Student: The target is an IraD/Gp25-like domain-containing protein, with this sequence: MASSTGVNGQTGAPLNDWPHTQQSIRKILKTPKGSRVMRRTFGSNVPDFIDSKMTRRNVLALYSAAATAILEWEPRFRMTAGRVTEADAGGVIALDIFGTYYPRGHRGDYSIAESASVRVIYRGR

The starting minibinder is: NPHNEALNKKIAKKVKKGLKKLLKKVKEFLKNPDASDEEVEKVEEKVYEEAEEIYEEAKEEQAKEQ

In silico complex, binder last:
Amino acid sequence: MASSTGVNGQTGAPLNDWPHTQQSIRKILKTPKGSRVMRRTFGSNVPDFIDSKMTRRNVLALYSAAATAILEWEPRFRMTAGRVTEADAGGVIALDIFGTYYPRGHRGDYSIAESASVRVIYRGR
Amino acid sequence: NPHNEALNKKIAKKVKKGLKKLLKKVKEFLKNPDASDEEVEKVEEKVYEEAEEIYEEAKEEQAKEQ
């Protein structure tokens, strides 16, 4: 039985935990490294690869880029797998990030763990 | 409990170091453009397995020391 706090609203909400972690992951993976004036190392190389041909080599490179960025910038989530899906003719690409959410991972406490996934949408607009 | 917090911080550093080493090996492997598709596939499988092992060992260490 996975447990996260069953909190709601703004007063004790998982919004500061899992939703913030999801948002963090999306920002990390959508922000090209070097694109921020004040934080030139923030982000990932994932945007550079997402439009590339999905060869086995490019899939491994994508995994490495995503896992490295998450390791550096989001200690509460650890990536174990990724999947790229072309969503429709509009050029929308979905990157599904699978892994484990550790609510206390920033403290090194891995005793509480939940399987989790985050979808990151690229291009189409 | 300050003893558990110190242990968790030590474990977090070990996990981070292990994952950094794993990802560094992947980056070094990717510098070789001549690797065959079969070699790439084996590296991918090994990376997933090794990452999982790092977390399982950390979880076991925490359970043992509490």

All structures and outcomes here are model predictions, untested by experiment.

Does the edit p.Lys16Arg raise, lower or preserve binding?

Tutor: It raises predicted binding and is carried forward. In the binder's first helix, Lys16 only grazes target Leu71, whereas Arg16 hydrogen-bonds to that residue's backbone. Arginine's broad, donor-rich tip probably reaches the backbone more easily.

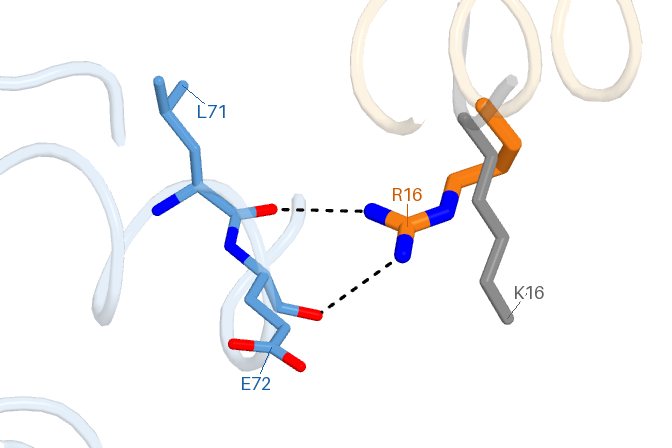
The edit p.Lys16Arg beside target Leu71 and Glu72, with the old side chain gray, the new one orange and target residues blue. Each close-up shows one of several predicted models, with close polar atoms joined by dashes; the text counts only contacts that most of the models share.

Student: Imagine adding p.Glu5Gln/p.Ala12Met/p.Tyr55Gln. How would affinity compare?

Tutor: Predicted affinity is higher, and all three edits stay. Binder position 5 has no lasting contact either way, but Met12 rests against target Tyr102 and Tyr110, where alanine hardly reached the surface. In the second helix, Tyr55 lay against target Arg78, Tyr102 and Tyr110; Gln55 meets Arg78 and Thr80 and hydrogen-bonds to Thr100 and the Met79 backbone. The binder also shifts, and no single edit can take the credit.

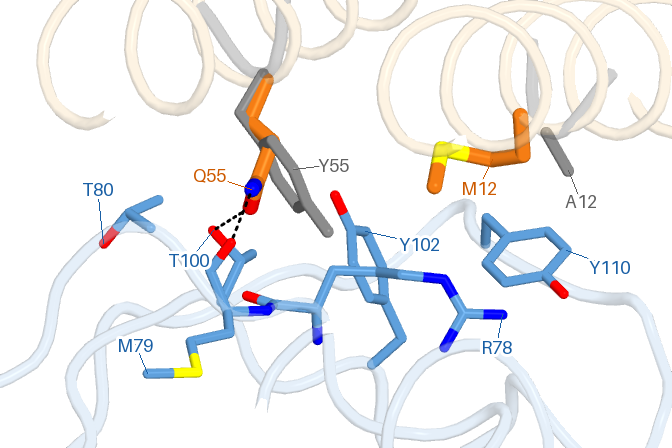
The edits p.Ala12Met/p.Tyr55Gln with target Arg78, Met79, Thr80, Thr100, Tyr102 and Tyr110.

Student: Is p.Leu30Tyr likely to hurt the interaction?

Tutor: Yes, it is predicted to hurt badly. Leu30, late in the first helix, nestles among target Arg57, Leu60 and Ala61, its backbone hydrogen-bonded to Arg57. With tyrosine, the binder cannot be placed reliably, perhaps because the ring is too bulky there.

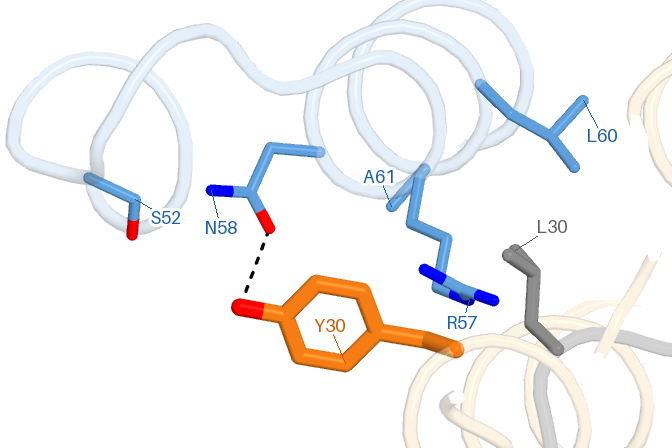
The edit p.Leu30Tyr near target Arg57, Leu60 and Ala61.

Student: Does p.Lys42Glu/p.Tyr48Gln/p.Gln55Phe make the binder less effective?

Tutor: Yes, far less effective in the prediction. On the second helix, position 42 has no stable contact before or after. Gln48 loses tyrosine's contacts with target Tyr63 and Ala81 and its hydrogen bond to the Gly82 backbone. Binder Phe55 retains only target Arg78, and its ring cannot replace glutamine's hydrogen bonds. Either loss could matter.

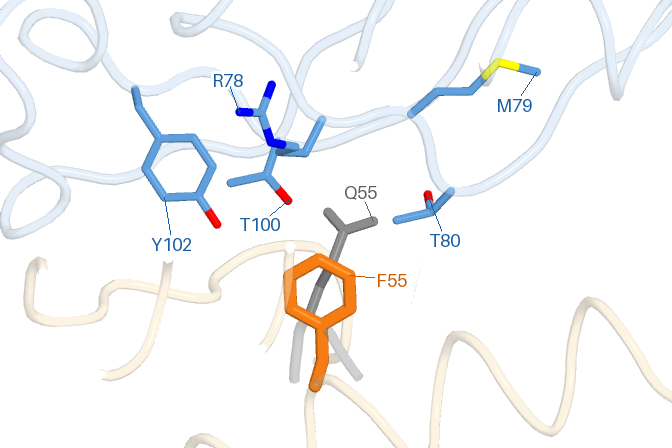
The edit p.Gln55Phe with target Arg78, Met79, Thr80 and Thr100.

Student: Does p.Leu19Phe raise, lower or preserve binding?

Tutor: It lowers predicted binding. Leu19, in the first helix, touches target Leu71 and Arg78, while phenylalanine keeps only Leu71. A flat ring may fit less well than a branched chain.

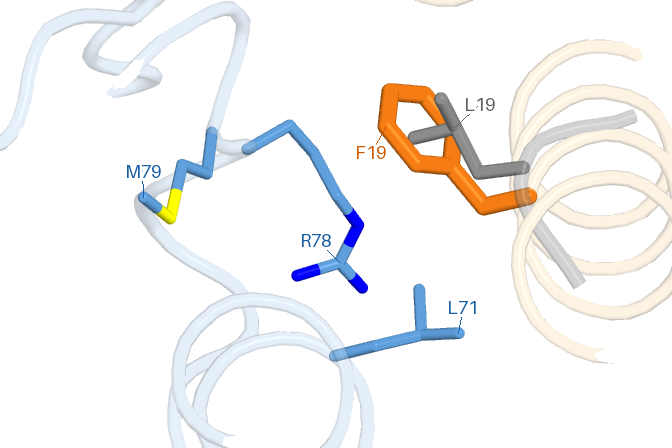
The edit p.Leu19Phe beside target Leu71, Arg78 and Met79.

Student: Suppose a candidate differs from the best design so far only by p.Glu41Trp. How does its affinity compare?

Tutor: Predicted affinity is comparable, so the edit is not kept. The second helix loses Glu41's salt bridge to target Arg56, and tryptophan finds no steady partner. Binder Asp37 pairs with that arginine instead, which may compensate.

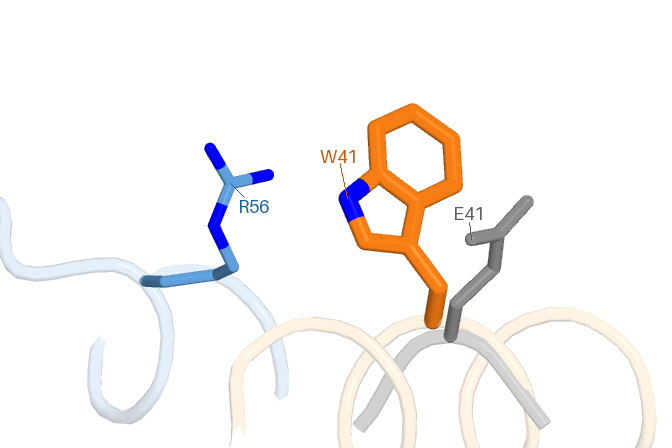
The edit p.Glu41Trp with target Arg56.

Student: Would p.Pro33Lys hurt the interaction?

Tutor: No, it is expected to stay about the same, and proline remains. Either residue in this binder loop only brushes target Arg57, so there seems little to gain or lose.

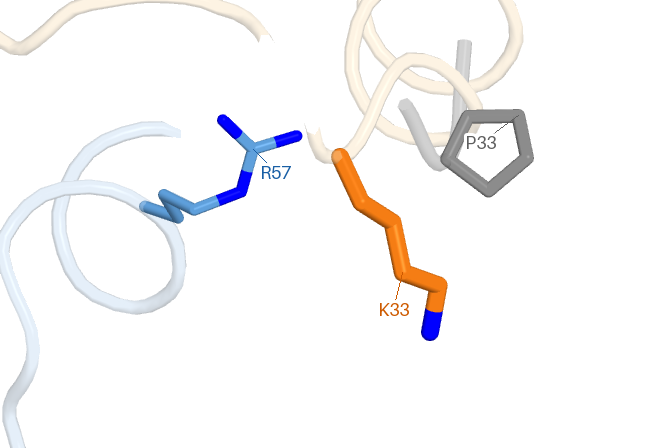
The edit p.Pro33Lys near target Arg57.

Student: Does p.Leu19Gln/p.Glu41Trp/p.Gln55Tyr render the binder less effective?

Tutor: No, it is modelled as about equally effective, and is not adopted. Binder Gln19 keeps target Arg78 but loses Leu71. Binder Trp41 touches target Arg56 without a salt bridge, and binder Tyr55 retains target Arg78 without glutamine's hydrogen bonds. The binder shifts and its Gln5 gains hydrogen bonds to target Thr100 and Tyr102, possibly offsetting those losses.

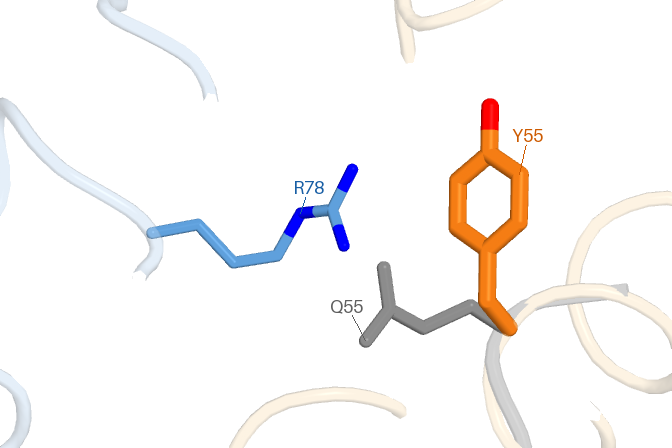
The edit p.Gln55Tyr beside target Arg78.

Student: Is binding raised, lowered or preserved by p.Gln62Ile?

Tutor: Predicted binding rises, making this the best design so far. Near the end of the second helix, Gln62 hydrogen-bonded to the backbone of target Tyr110, whereas isoleucine merely skims Gly108. These contacts do not explain the gain.

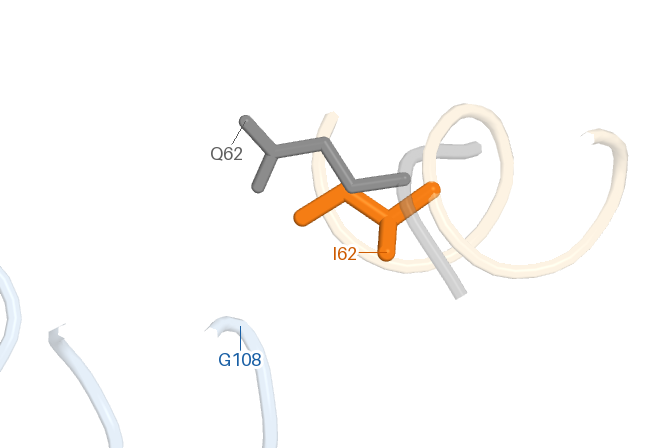
The edit p.Gln62Ile near target Gly108.

Student: Picture that design with p.Leu30Asp/p.Val40Tyr/p.Gln55Tyr. How would affinity compare?

Tutor: Predicted affinity is far lower, with no dependable bound arrangement. Before the edits, binder Leu30 and Val40 both cover target Leu60, and binder Gln55 now hydrogen-bonds to target Arg78 and Tyr102. Putting charged aspartate against a nonpolar patch is a plausible cause, though this candidate does not isolate it.

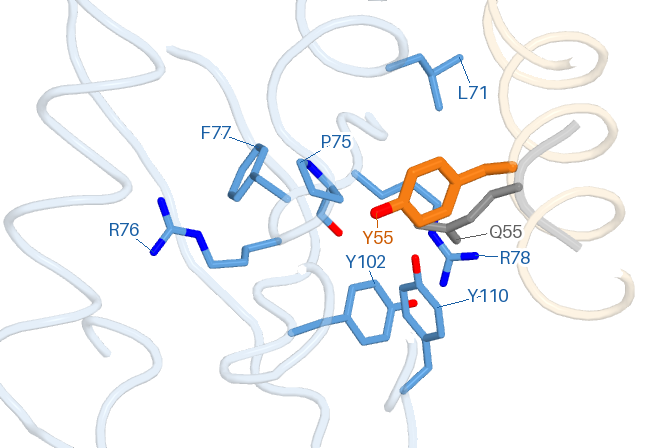
The edit p.Gln55Tyr among target Leu71, Arg78, Tyr102 and Tyr110.

Student: Is p.Val40Tyr alone likely to hurt?

Tutor: No, the predicted interaction is about the same, and valine stays. Tyrosine keeps valine's contacts with target Arg56 and Leu60 and adds Arg57, while binder Asn32 loses its backbone hydrogen bond to that residue. The previous loss therefore probably involves the other edits or the combination.

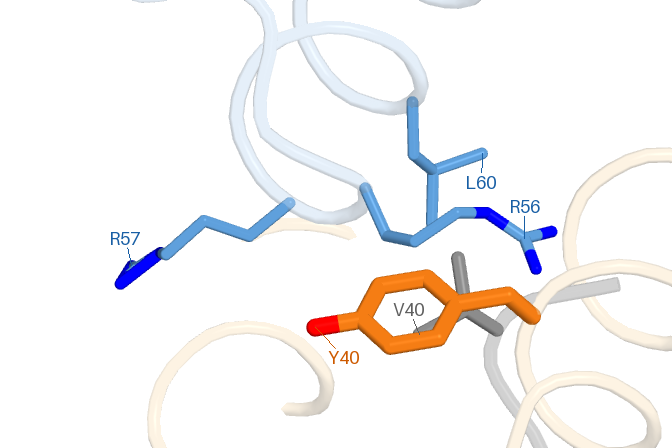
The edit p.Val40Tyr with target Arg56, Arg57 and Leu60.

Student: Does p.Asn8Leu make the binder less effective?

Tutor: No, it is predicted to be about as effective, and is not retained. Early in the first helix, Asn8 has no persistent contact. Leucine reaches target Ser111, but a small polar residue presumably offers it little nonpolar surface to bury.

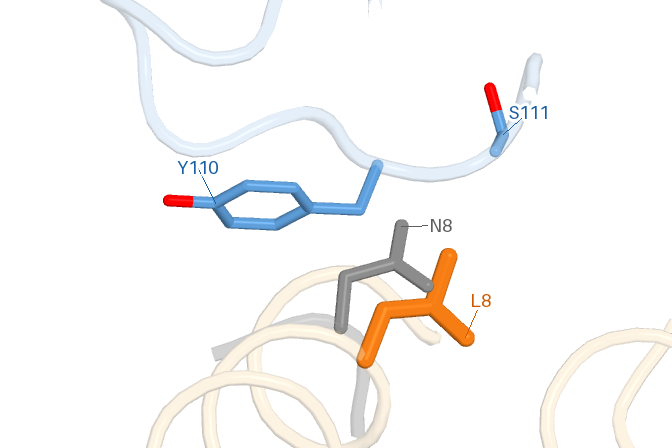
The edit p.Asn8Leu near target Tyr110 and Ser111.

Student: Does p.Met12Tyr/p.Val26Ser/p.Glu52Asp raise, lower or preserve binding?

Tutor: It sharply lowers predicted binding, leaving the binder's placement uncertain. Beforehand, binder Met12 just grazes target Glu72, binder Val26 sits against target Leu60 and Ser64, and binder Glu52 forms a salt bridge with target Arg78. Tyrosine adds bulk, serine removes nonpolar surface and aspartate shortens the charge's reach. Any of these might contribute.

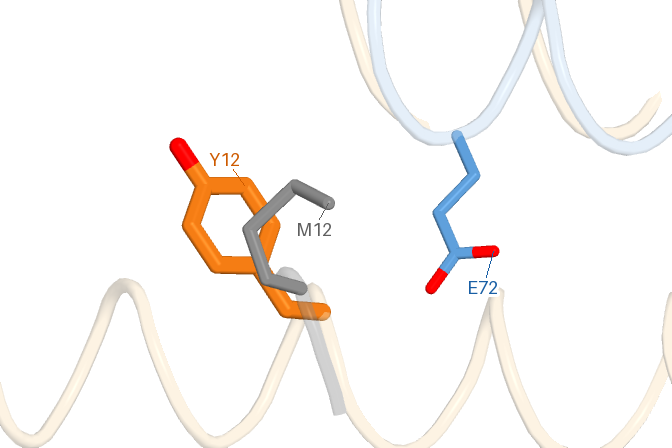
The edit p.Met12Tyr with target Glu72.

Student: If the only edit is p.Asn32Trp, how does affinity compare?

Tutor: Computed affinity is roughly unchanged, so asparagine stays. This binder loop position hydrogen-bonds to target Arg57 through its backbone in both versions, which likely explains the tolerance.

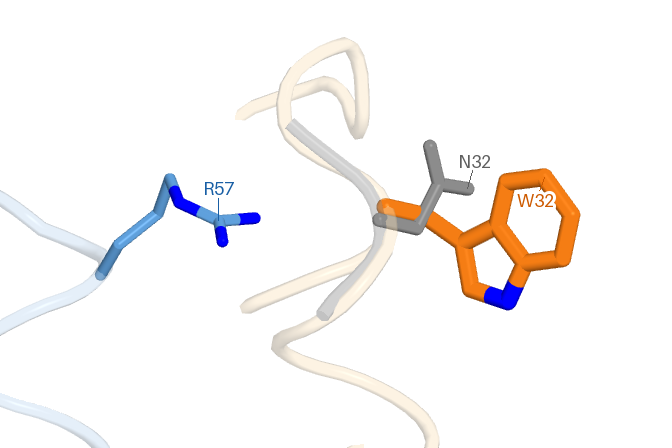
The edit p.Asn32Trp beside target Arg57.

Student: Is p.Glu41Lys/p.Glu44Arg/p.Glu52Gln likely to harm the interaction?

Tutor: Yes, the predicted harm is large, and no convincing complex emerges. Binder Glu41 and Glu52 had salt bridges to target Arg56 and Arg78 respectively, and binder Glu44 lay against target Tyr63. Removing those acids and adding positive charges probably turns attraction to the arginines into repulsion, though each edit's share is unknown.

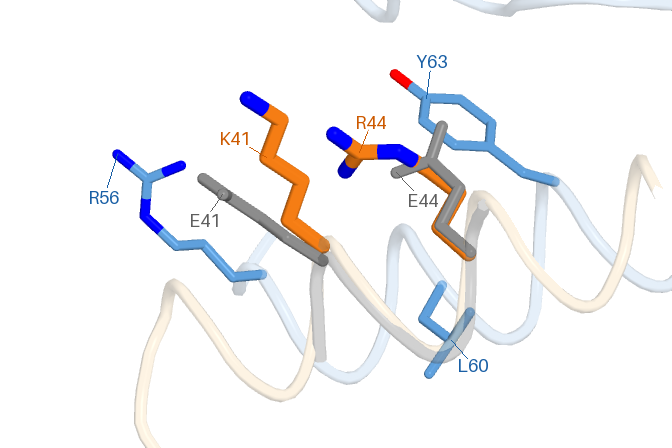
The edits p.Glu41Lys/p.Glu44Arg with target Arg56, Leu60 and Tyr63.

Student: Does p.Asp37Glu leave the binder less effective?

Tutor: No, it is about equally effective in the model, and aspartate stays. Asp37, in the second helix, leans on target Arg56, while glutamate scarcely meets it. Keeping the negative charge may be enough.

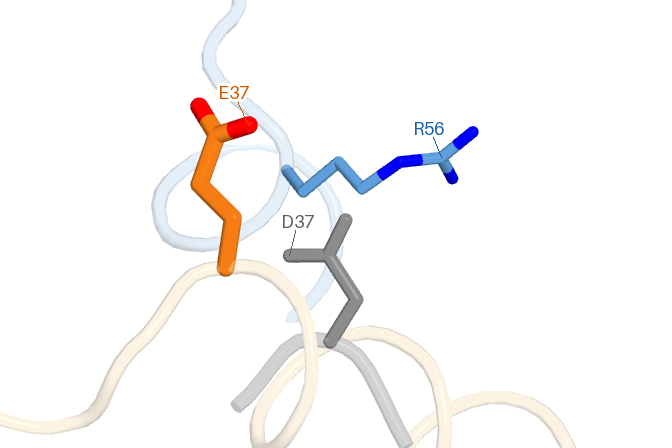
The edit p.Asp37Glu near target Arg56.

Student: Which design is best overall?

Tutor: The one carrying p.Glu5Gln/p.Ala12Met/p.Lys16Arg/p.Tyr55Gln/p.Gln62Ile. It is predicted to bind far better than the start, with a confidently modelled interface.

Its sequence is: NPHNQALNKKIMKKVRKGLKKLLKKVKEFLKNPDASDEEVEKVEEKVYEEAEEIQEEAKEEIAKEQ

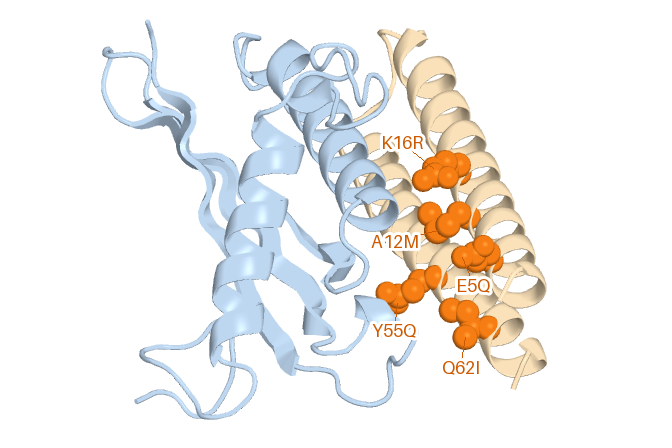
The whole final complex, with the target pale blue, the binder pale orange and side chains that differ from the start as orange spheres.

Student: What does this target want from a binder?

Tutor: The predictions favor an aliphatic face along the target's helical stretch from Leu60 to Leu71, supplied by binder Leu19, Leu23, Val26 and Leu30 and supported by Val40, Val43 and Val47. Binder Tyr48 adds an aromatic ring against target Ala67 and the strand from Met79 to Ala81.

Around that face, they favor complementary polar groups: binder Arg16, which ends up paired with target Glu72, acids at binder 37 or 41 for target Arg56, and binder Glu52 and Gln55 for target Arg78. The evidence for binder positions 12, 26, 48, 52 and 55 comes only from combined edits, and isoleucine is favored at 62 without a clear reason.

The predictions argue against phenylalanine at binder 19, tyrosine or probably aspartate at 30, and making the second helix's acidic face positive. The single edits at binder 8, 32, 33, 37, 40 and 41 are tolerated but bring no predicted gain.